Reading an antibody interface against YtxJ, swap by swap

The starting design was an antibody Fv, a heavy and a light variable domain, modelled against the bacillithiol system redox-active protein YtxJ from Acidobacteriota. Every structure and outcome here came from computer prediction, with no assay behind it.

The target, possibly one domain of the full protein: MKAQFKEFYEVEKLEELFKASHNKPVVFFKHSMTCPISKNVLREIAEVDSEIWLMVVQDARKVSNAFAEKTGIKHESPQTVVIKDGKPIYNASHYDATASDVESVISEFEAVK

The starting design: VH: EVQLVESGGGLVQPGGSLRLSCAASGLTFNYNPMRWVRQAPGKGLEWVSLILSSDYSVYADSVKGRFIISRHNSKNILYLQMNSLRAEDTAVYFCARLIPRLKKEVWGQGTAVTVSA VL: DIQLTQSPSFLSASVGDRVTITCRASQGISKYAAWYQQKPGRAPKLLIYAASNLGSGVPSRFSGSGSGTVFTLTISSLQPEDFATYYCQQHKKFPYTFGQGTKLEIK

Backbone model:
């Protein structure tokens, strides 16, 4: 597992992360603890060598809803979204997400290895 | 059953333009990545372009600035606008799509582009 | 760009033989290697993704292995329908480059 999962629960943090996305891509994952698909996709995404900001929908419903409103992306779980410059540049629901594509998207904006 | 059919290939002079289409059937609307891959006569495969969302696309250096990938989501059509064509762009162009849930890639049969004076 | 070099570029083998094709990347690609089969006049067919996972409908005689910079495709017992050109591709970093191909012919 290469990912550094970081949970968050507050809309203020979401705003900070969207602001930070102007500097480098920010990876979000919506997770459902009761969904077998979400567990399997989490395992796939765990191979991404990056911080991954985790919204566990059972515990973070307010921020998960705010994310959907802010991006215009229909809420689904699991859902993988990469934000750059305040905009979604990658969005995949359920098994459509692959660690390879997320790694590749992040790599487009690497300044230093 | 998922199918991809390319069209729009043909003969064009250097410096000309051509727009390729890739029509998808048997698919529900979604945002799966779609791509173009080309193969020059007697040569290997070359990745050309990928579209991840309607606003984000990536290109091989050899076509960057000349080719534009785009997608019409409601019509289920992928496009490749090819401008400032060169002889080295001569190839069969394939569109392709990964379907991760089915552990499958779907490829079209290709459309031929010939760039010749 | 990440360059992929396949070896051998050409291979002659008999039905029933075990065949191994190697793909070497110019830099680390983790497990993000795929293998394709292509017959003349046809589109490529996905065989292996993420180094070792079989694509849907791919016979179990095909297997893949490797990580980092070196990857192999193995066919455990060649069948008549396996004579084709084989390509590796990396999915680590754009552009998703292909190897130059390995043509497998009947001896």
């Amino acid at each position: 597992m290469k990912a550094q999962f970081k949970e968050f629960y507050e809309v203020e943090k979401l705003e900070e992360l969207f602001k930070a996305s102007h500097n480098k891509p920010v990876v979000f994952f919506k997770h459902s603890m009761t969904c077998p698909i979400s567990k399997n996709v989490l395992r796939e995404i765990a191979e991404v060598d990056s911080e991954i900001w985790l919204m566990v929908v059972q515990d973070a419903r307010k921020v998960s809803n705010a994310f959907a409103e802010k991006t215009g992306i229909k809420h689904e779980s699991p859902q993988t979204v990469v934000i750059k410059d305040g905009k979604p540049i990658y969005n995949a629901s359920h098994y459509d997400a692959t660690a390879s594509d997320v790694e590749s998207v992040i790599s487009e904006f690497e300044a230093v290895k | 059953e998922v199918q991809l059919v390319e069209s729009g290939g043909g003969l064009v002079q250097p410096g000309g333009s051509l727009r390729l289409s890739c029509a998808a059937s048997g698919l529900t609307f979604n945002y799966n990545p779609m791509r173009w891959v080309r193969q020059a006569p007697g040569k290997g495969l070359e990745w050309v372009s990928l579209i991840l969302s309607s606003d984000y696309s990536v290109y091989a250096d050899s076509v960057k600035g000349r080719f534009i990938i785009s997608r019409h989501n409601s019509k289920n059509i992928l496009y490749l606008q090819m401008n400032s064509l060169r002889a080295e762009d001569t190839a069969v162009y394939f569109c392709a799509r990964l379907i991760p849930r089915l552990k499958k890639e779907v490829w079209g049969q290709g459309t031929a582009v010939t760039v010749s004076a | 760009d990440i360059q992929l070099t396949q070896s051998p570029s050409f291979l002659s083998a008999s039905v029933g033989d075990r065949v191994t094709i190697t793909c070497r990347a110019s830099q680390g690609i983790s497990k993000y290697a795929a293998w394709y089969q292509q017959k003349p006049g046809r589109a490529p067919k996905l065989l292996i993704y993420a180094a070792s996972n079989l694509g849907s409908g791919v016979p179990s005689r095909f297997s893949g292995s490797g990580s980092g910079t070196v990857f192999t495709l193995t066919i455990s017992s060649l069948q008549p329908e396996d004579f084709a050109t084989y390509y590796c591709q990396q999915h680590k970093k754009f552009p998703y480059t292909f190897g130059q191909g390995t043509k497998l012919e009947i001896k």

Numbering runs sequentially along each chain, without an antibody scheme. The light chain lay along a target helix, with light Y32, H91, K92, F94 and Y96 covering the stretch from A99 to E108. Heavy N32, P100 and R101 met the target loop at Y95 and D96, while heavy Y56 rested on target I89 and F109. Each step was made on the reference, the best design up to that point, and compared with it.

Let's talk about light K92R, in the third light-chain loop. The lysine formed a salt bridge with target E103, and its backbone hydrogen-bonded to target S104. The swap helped predicted binding and became the reference. Arginine kept both contacts and added a hydrogen bond to target S107. Its broad, positively charged tip offers several hydrogen-bond donors, which probably let it serve two residues a helical turn apart.

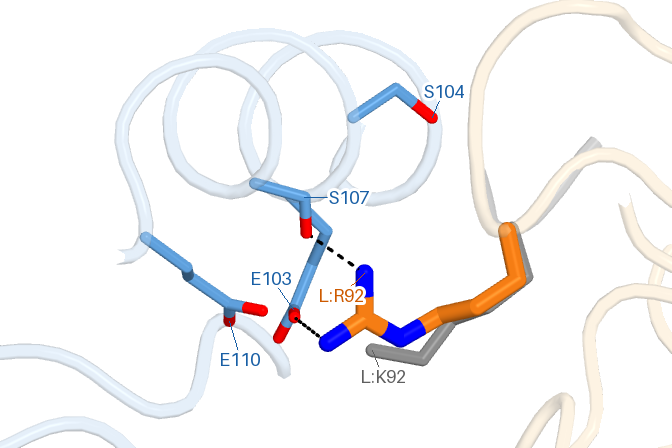
Light K92R near target E103, S104, S107 and E110, with the old side chain gray, the new one orange and target residues blue. Dashes in these pictures mark polar contacts in a single prediction; the text counts only contacts that most of the models share.

The next step paired heavy L98K with light S30N. The leucine, in the third heavy-chain loop, only grazed target T98, and the serine, in the first light-chain loop, grazed target K2. What the pair produced was essentially unaltered predicted binding, so the reference stayed. The lysine made a salt bridge with target D101, the asparagine remained marginal, and light H91 lost its backbone hydrogen bond to target S100. Gain and loss may have cancelled.

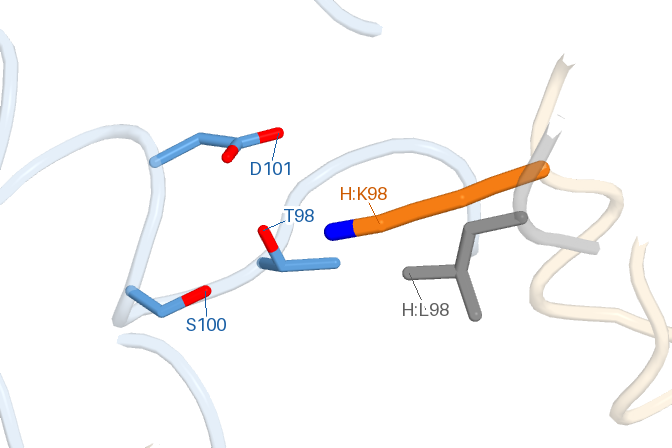
Heavy L98K with target T98, S100 and D101.

Light R92E reversed the charge of the residue holding target E103, S104 and S107. Taken on its own, it appeared to disfavor binding heavily in the prediction and was dropped. The model no longer placed the antibody with confidence, so there were no new contacts to read. A glutamate facing E103 would plausibly turn attraction into repulsion.

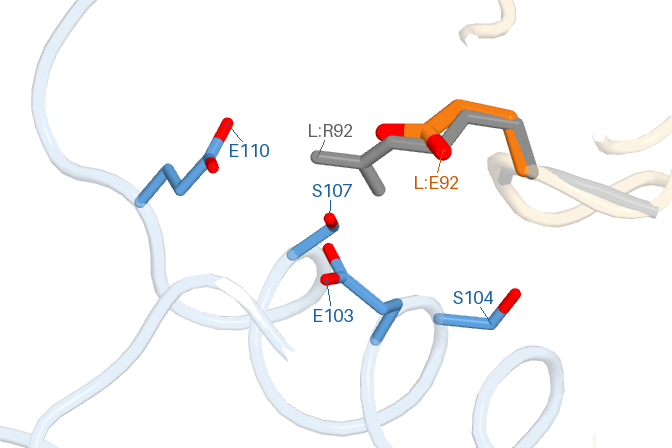
Light R92E laid onto the earlier design's pose, with target E103, S104, S107 and E110.

Light S30N then came alone, replacing the serine that brushed target K2. In silico, its affinity was about on par with the reference, and it was not kept. The asparagine lightly touched target K2 and E103. Elsewhere, heavy S53 gained contacts with target P88 and I89, heavy P100 traded target T98 for Y95, and light H91 again lost its backbone bond to target S100. This looked like reshuffling without net benefit.

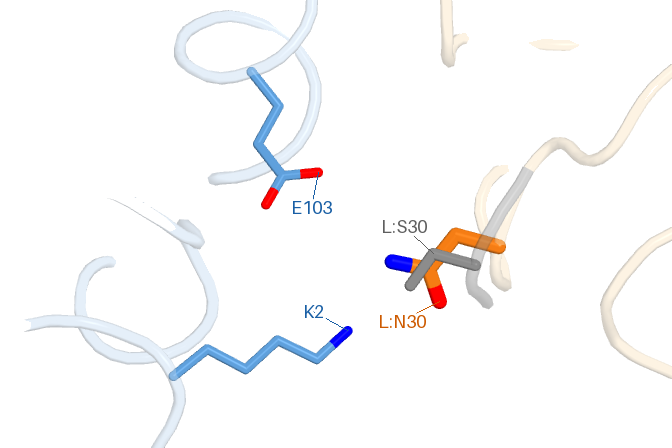
Light S30N with target K2 and E103.

Heavy L52I and heavy L98V came together. L52, in the second heavy-chain loop, sat against Y90 on a target strand, while L98 skimmed target T98. The pair badly hurt predicted binding and was discarded, leaving no dependable pose. Both new side chains branch right beside the backbone, which might have strained the loops, but neither can be singled out.

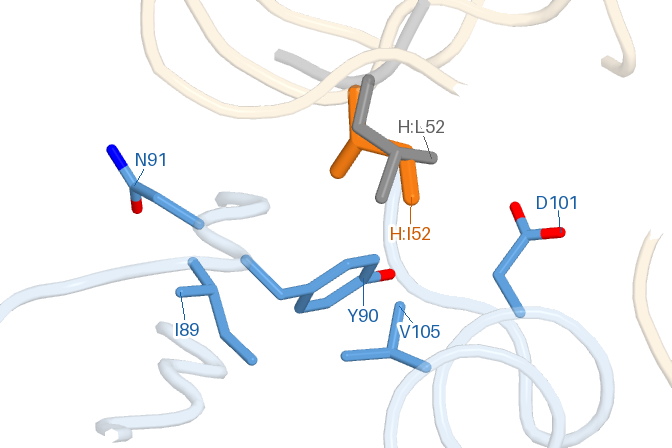
Heavy L52I with target I89, Y90, N91, D101 and V105.

Light Y32L and light R92L changed two neighbors of the target helix. The tyrosine rested on target S100, and the arginine linked target E103, S104 and S107. What they produced was far weaker predicted binding, and the reference stood. No reliable arrangement emerged. Leucine supplies neither a flat ring nor a charge, so either loss could have mattered.

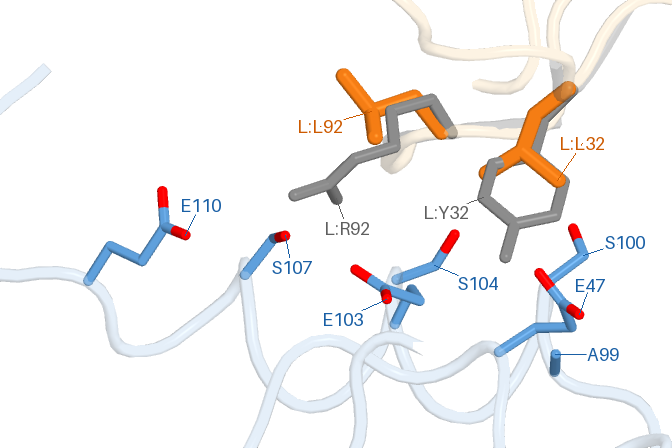
Light Y32L and R92L laid onto the earlier design's pose, with target E47, A99, S100, E103, S104, S107 and E110.

Light R92Y put an aromatic ring in place of the arginine paired with target E103. By itself, it appeared strongly unfavorable for computed binding and was set aside. The model could not settle on a pose. Tyrosine is large and can hydrogen-bond, so size and polarity apparently could not substitute for positive charge.

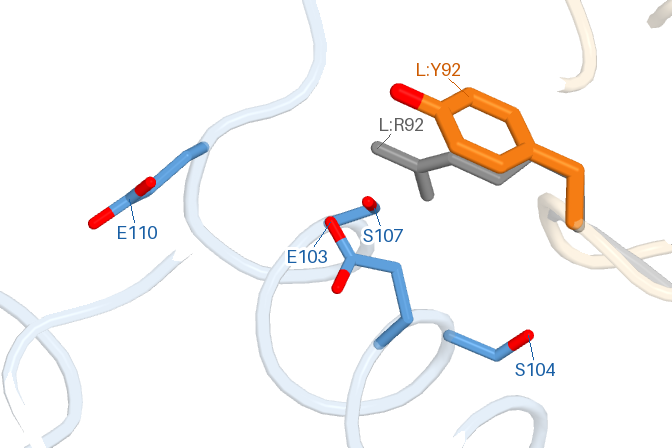
Light R92Y with target E103, S104, S107 and E110.

Light R92S exchanged the same arginine, with its links to target E103, S104 and S107, for a small polar residue. In silico, affinity declined steeply, and the reference was unchanged. Again the placement was uncertain. Serine should neither crowd nor repel E103, which suggests that losing the salt bridge was damaging enough. Only lysine and arginine had supported a confident complex here.

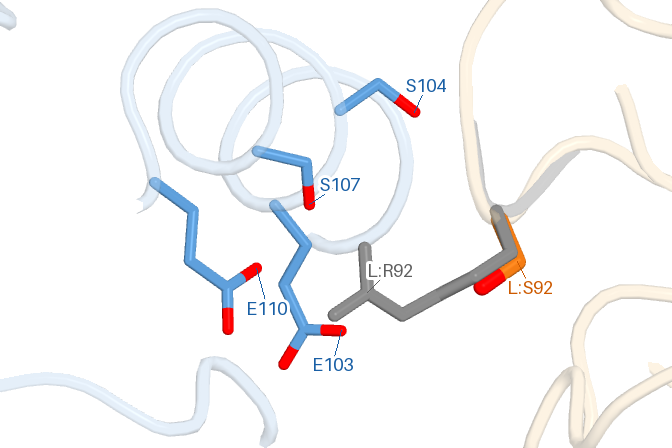
Light R92S with target E103, S104, S107 and E110.

Next, consider heavy Y31H, in the first heavy-chain loop, where the tyrosine made only glancing contact with target D96. It left predicted binding about the same and was not adopted. Histidine found no lasting contact with the target, suggesting that neither ring contributed much.

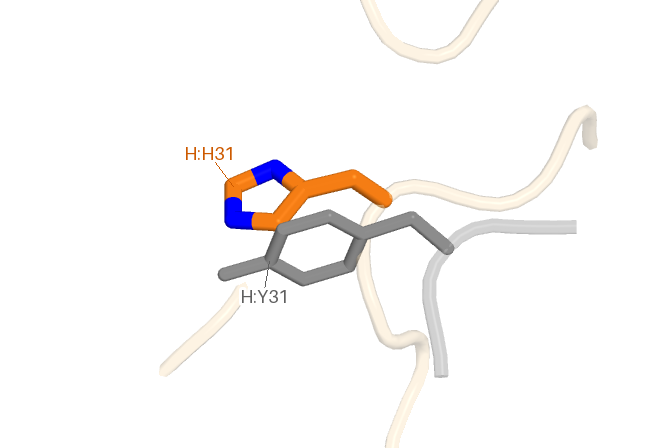
Heavy Y31H, with no target residue close enough to be drawn.

Heavy Y31G was then combined with light S30N, replacing residues that brushed target D96 and K2 respectively. The result was tighter predicted binding, and both swaps entered the reference. Glycine made no steady contact, and asparagine still only grazed K2. Heavy Y56 gained packing on target E108, while light H91 lost its backbone bond to target S100. These contacts do not readily explain the gain. Since S30N alone had been neutral, added loop flexibility from glycine is one possibility, though Y31G was never tried by itself.

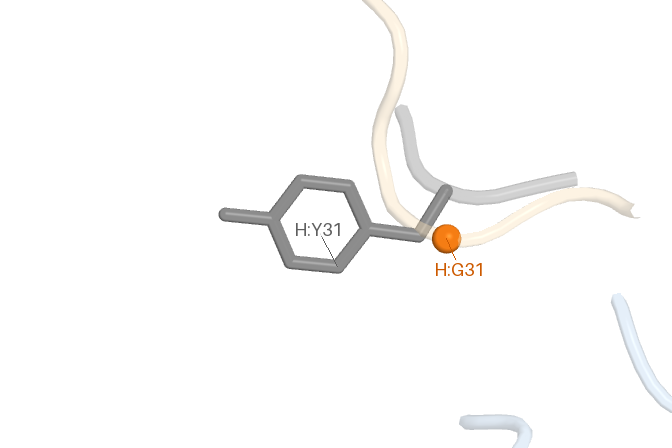
Heavy Y31G, with no target residue near enough to show.

Light Y32I replaced the tyrosine lying against target A99 and S100. Taken alone, it appeared to disfavor predicted binding sharply and was not carried forward. No trustworthy pose remained. Light R92 was intact this time, so the tyrosine mattered in its own right. Its flat ring probably covered these small helix residues in a way that a shorter, branched side chain could not.

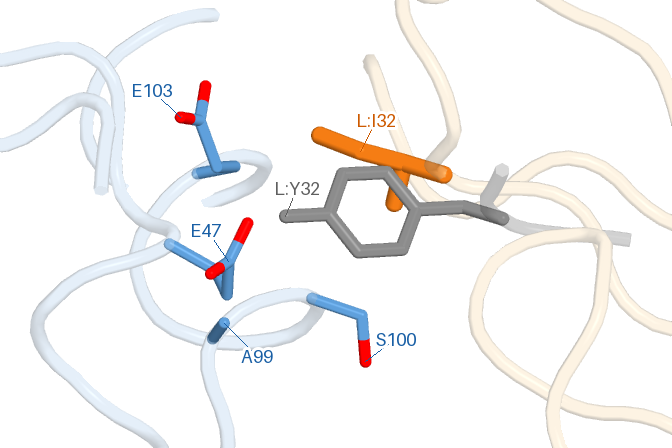
Light Y32I with target E47, A99, S100 and E103.

Heavy L52I was next paired with heavy P100K. The leucine touched target Y90, and the proline sat against target D96 and T98. In silico, affinity declined relative to the reference, which stayed. Isoleucine contacted target Y90, A92 and D96, and lysine formed a salt bridge with target E44. Heavy G31, P33 and S53 picked up contacts with target D96, but heavy S53 and S54 lost their hydrogen bonds to the target backbone at N91 and I89. The heavy chain seems to have shifted, giving up a strand grip worth more than its new contacts. Which swap caused this is unresolved.

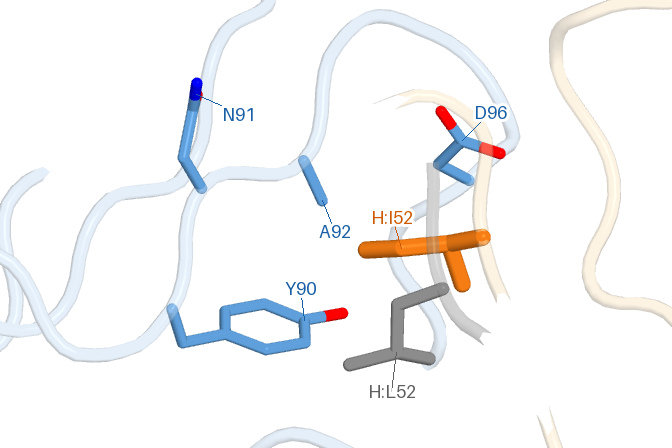
Heavy L52I, with the old binder laid onto the new pose, near target Y90, N91, A92 and D96.

That brings us to heavy L98K alone, replacing the leucine that skimmed target T98. It helped predicted binding and joined the reference. Lysine formed a salt bridge with target D101, and heavy N32 gained a hydrogen bond to target D96. A positive charge plausibly suited this acidic patch better than a hydrocarbon did. Yet the same bridge had brought no net gain in the earlier L98K and S30N variant, which differed only in having tyrosine at heavy 31. Its value apparently depended on the surroundings.

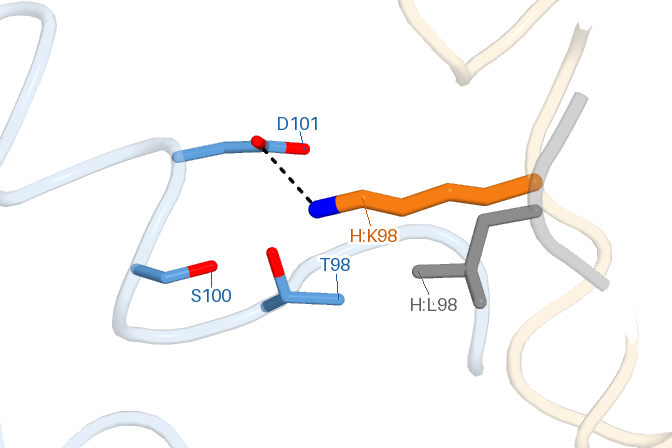
Heavy L98K beside target T98, S100 and D101.

Heavy N32L replaced an asparagine that both packed against and hydrogen-bonded to target D96. What it produced was weaker predicted binding, so it was left out. Leucine kept the packing but lost the bond, although light H91 gained one to target S100. The side chains are similar in size, so the likely cost was putting a nonpolar group beside a carboxylate.

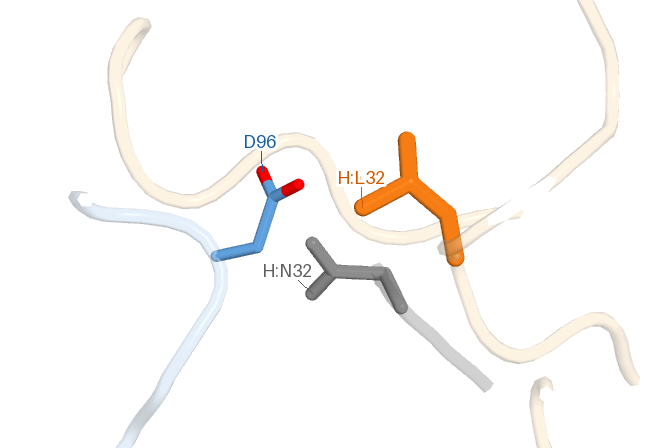
Heavy N32L with target D96.

Heavy P33Q changed a proline that only just reached target D101. On its own, it appeared to favor binding in the model and became the reference. Glutamine hydrogen-bonded to D101, heavy R101 gained a salt bridge with target D96, and light H91 gained a hydrogen bond to target S100. Heavy N32 lost packing on target D96, as did light Y32 on target E103. The longer amide probably helped by giving D101 a second partner alongside heavy K98.

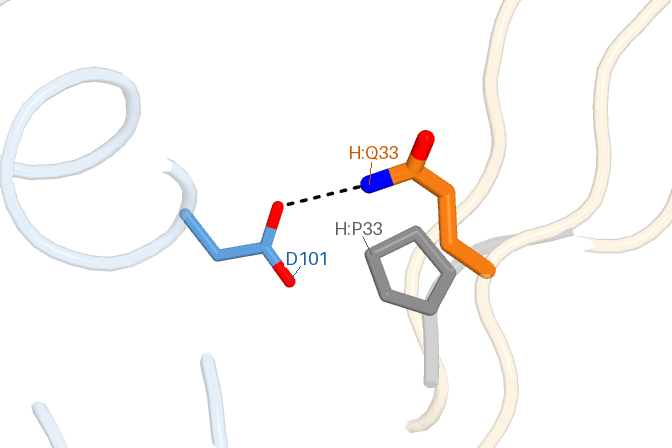
Heavy P33Q with target D101.

That design was the best overall, carrying light S30N and K92R with heavy Y31G, P33Q and L98K. Its modelled interface was confident, and its predicted binding was far better than the start's.

The final design: VH: EVQLVESGGGLVQPGGSLRLSCAASGLTFNGNQMRWVRQAPGKGLEWVSLILSSDYSVYADSVKGRFIISRHNSKNILYLQMNSLRAEDTAVYFCARKIPRLKKEVWGQGTAVTVSA VL: DIQLTQSPSFLSASVGDRVTITCRASQGINKYAAWYQQKPGRAPKLLIYAASNLGSGVPSRFSGSGSGTVFTLTISSLQPEDFATYYCQQHRKFPYTFGQGTKLEIK

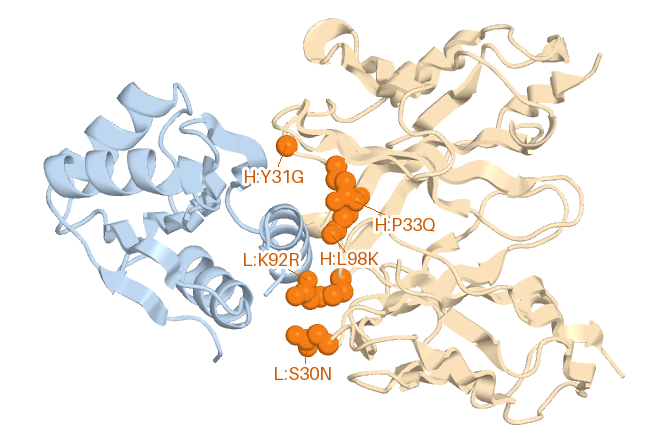
The whole final complex, with the target pale blue, the binder pale orange and side chains that differ from the start as orange spheres.

The predictions favored a binder that answered this target's acidic residues with positive charges and hydrogen-bond donors. On the helix, that meant arginine at light 92 for target E103 and S107, and lysine at heavy 98 with glutamine at heavy 33 for target D101. At the target's D96 loop, it meant a polar asparagine at heavy 32, with heavy R101 supplying a salt bridge. The tyrosine at light 32 was favored over target S100, and the best model also had light H91, F94 and Y96 around target S104, heavy Y56 on target I89, E108 and F109, and heavy S53 and S54 gripping the strand backbone.

The predictions argued against neutral or acidic residues at light 92, aliphatic replacements at light 32 and leucine at heavy 32, and for caution with isoleucine at heavy 52, which appeared only in losing pairs. Light 30 and heavy 31 tolerated change. New salt bridges were favored where the existing grip on helix and strand survived.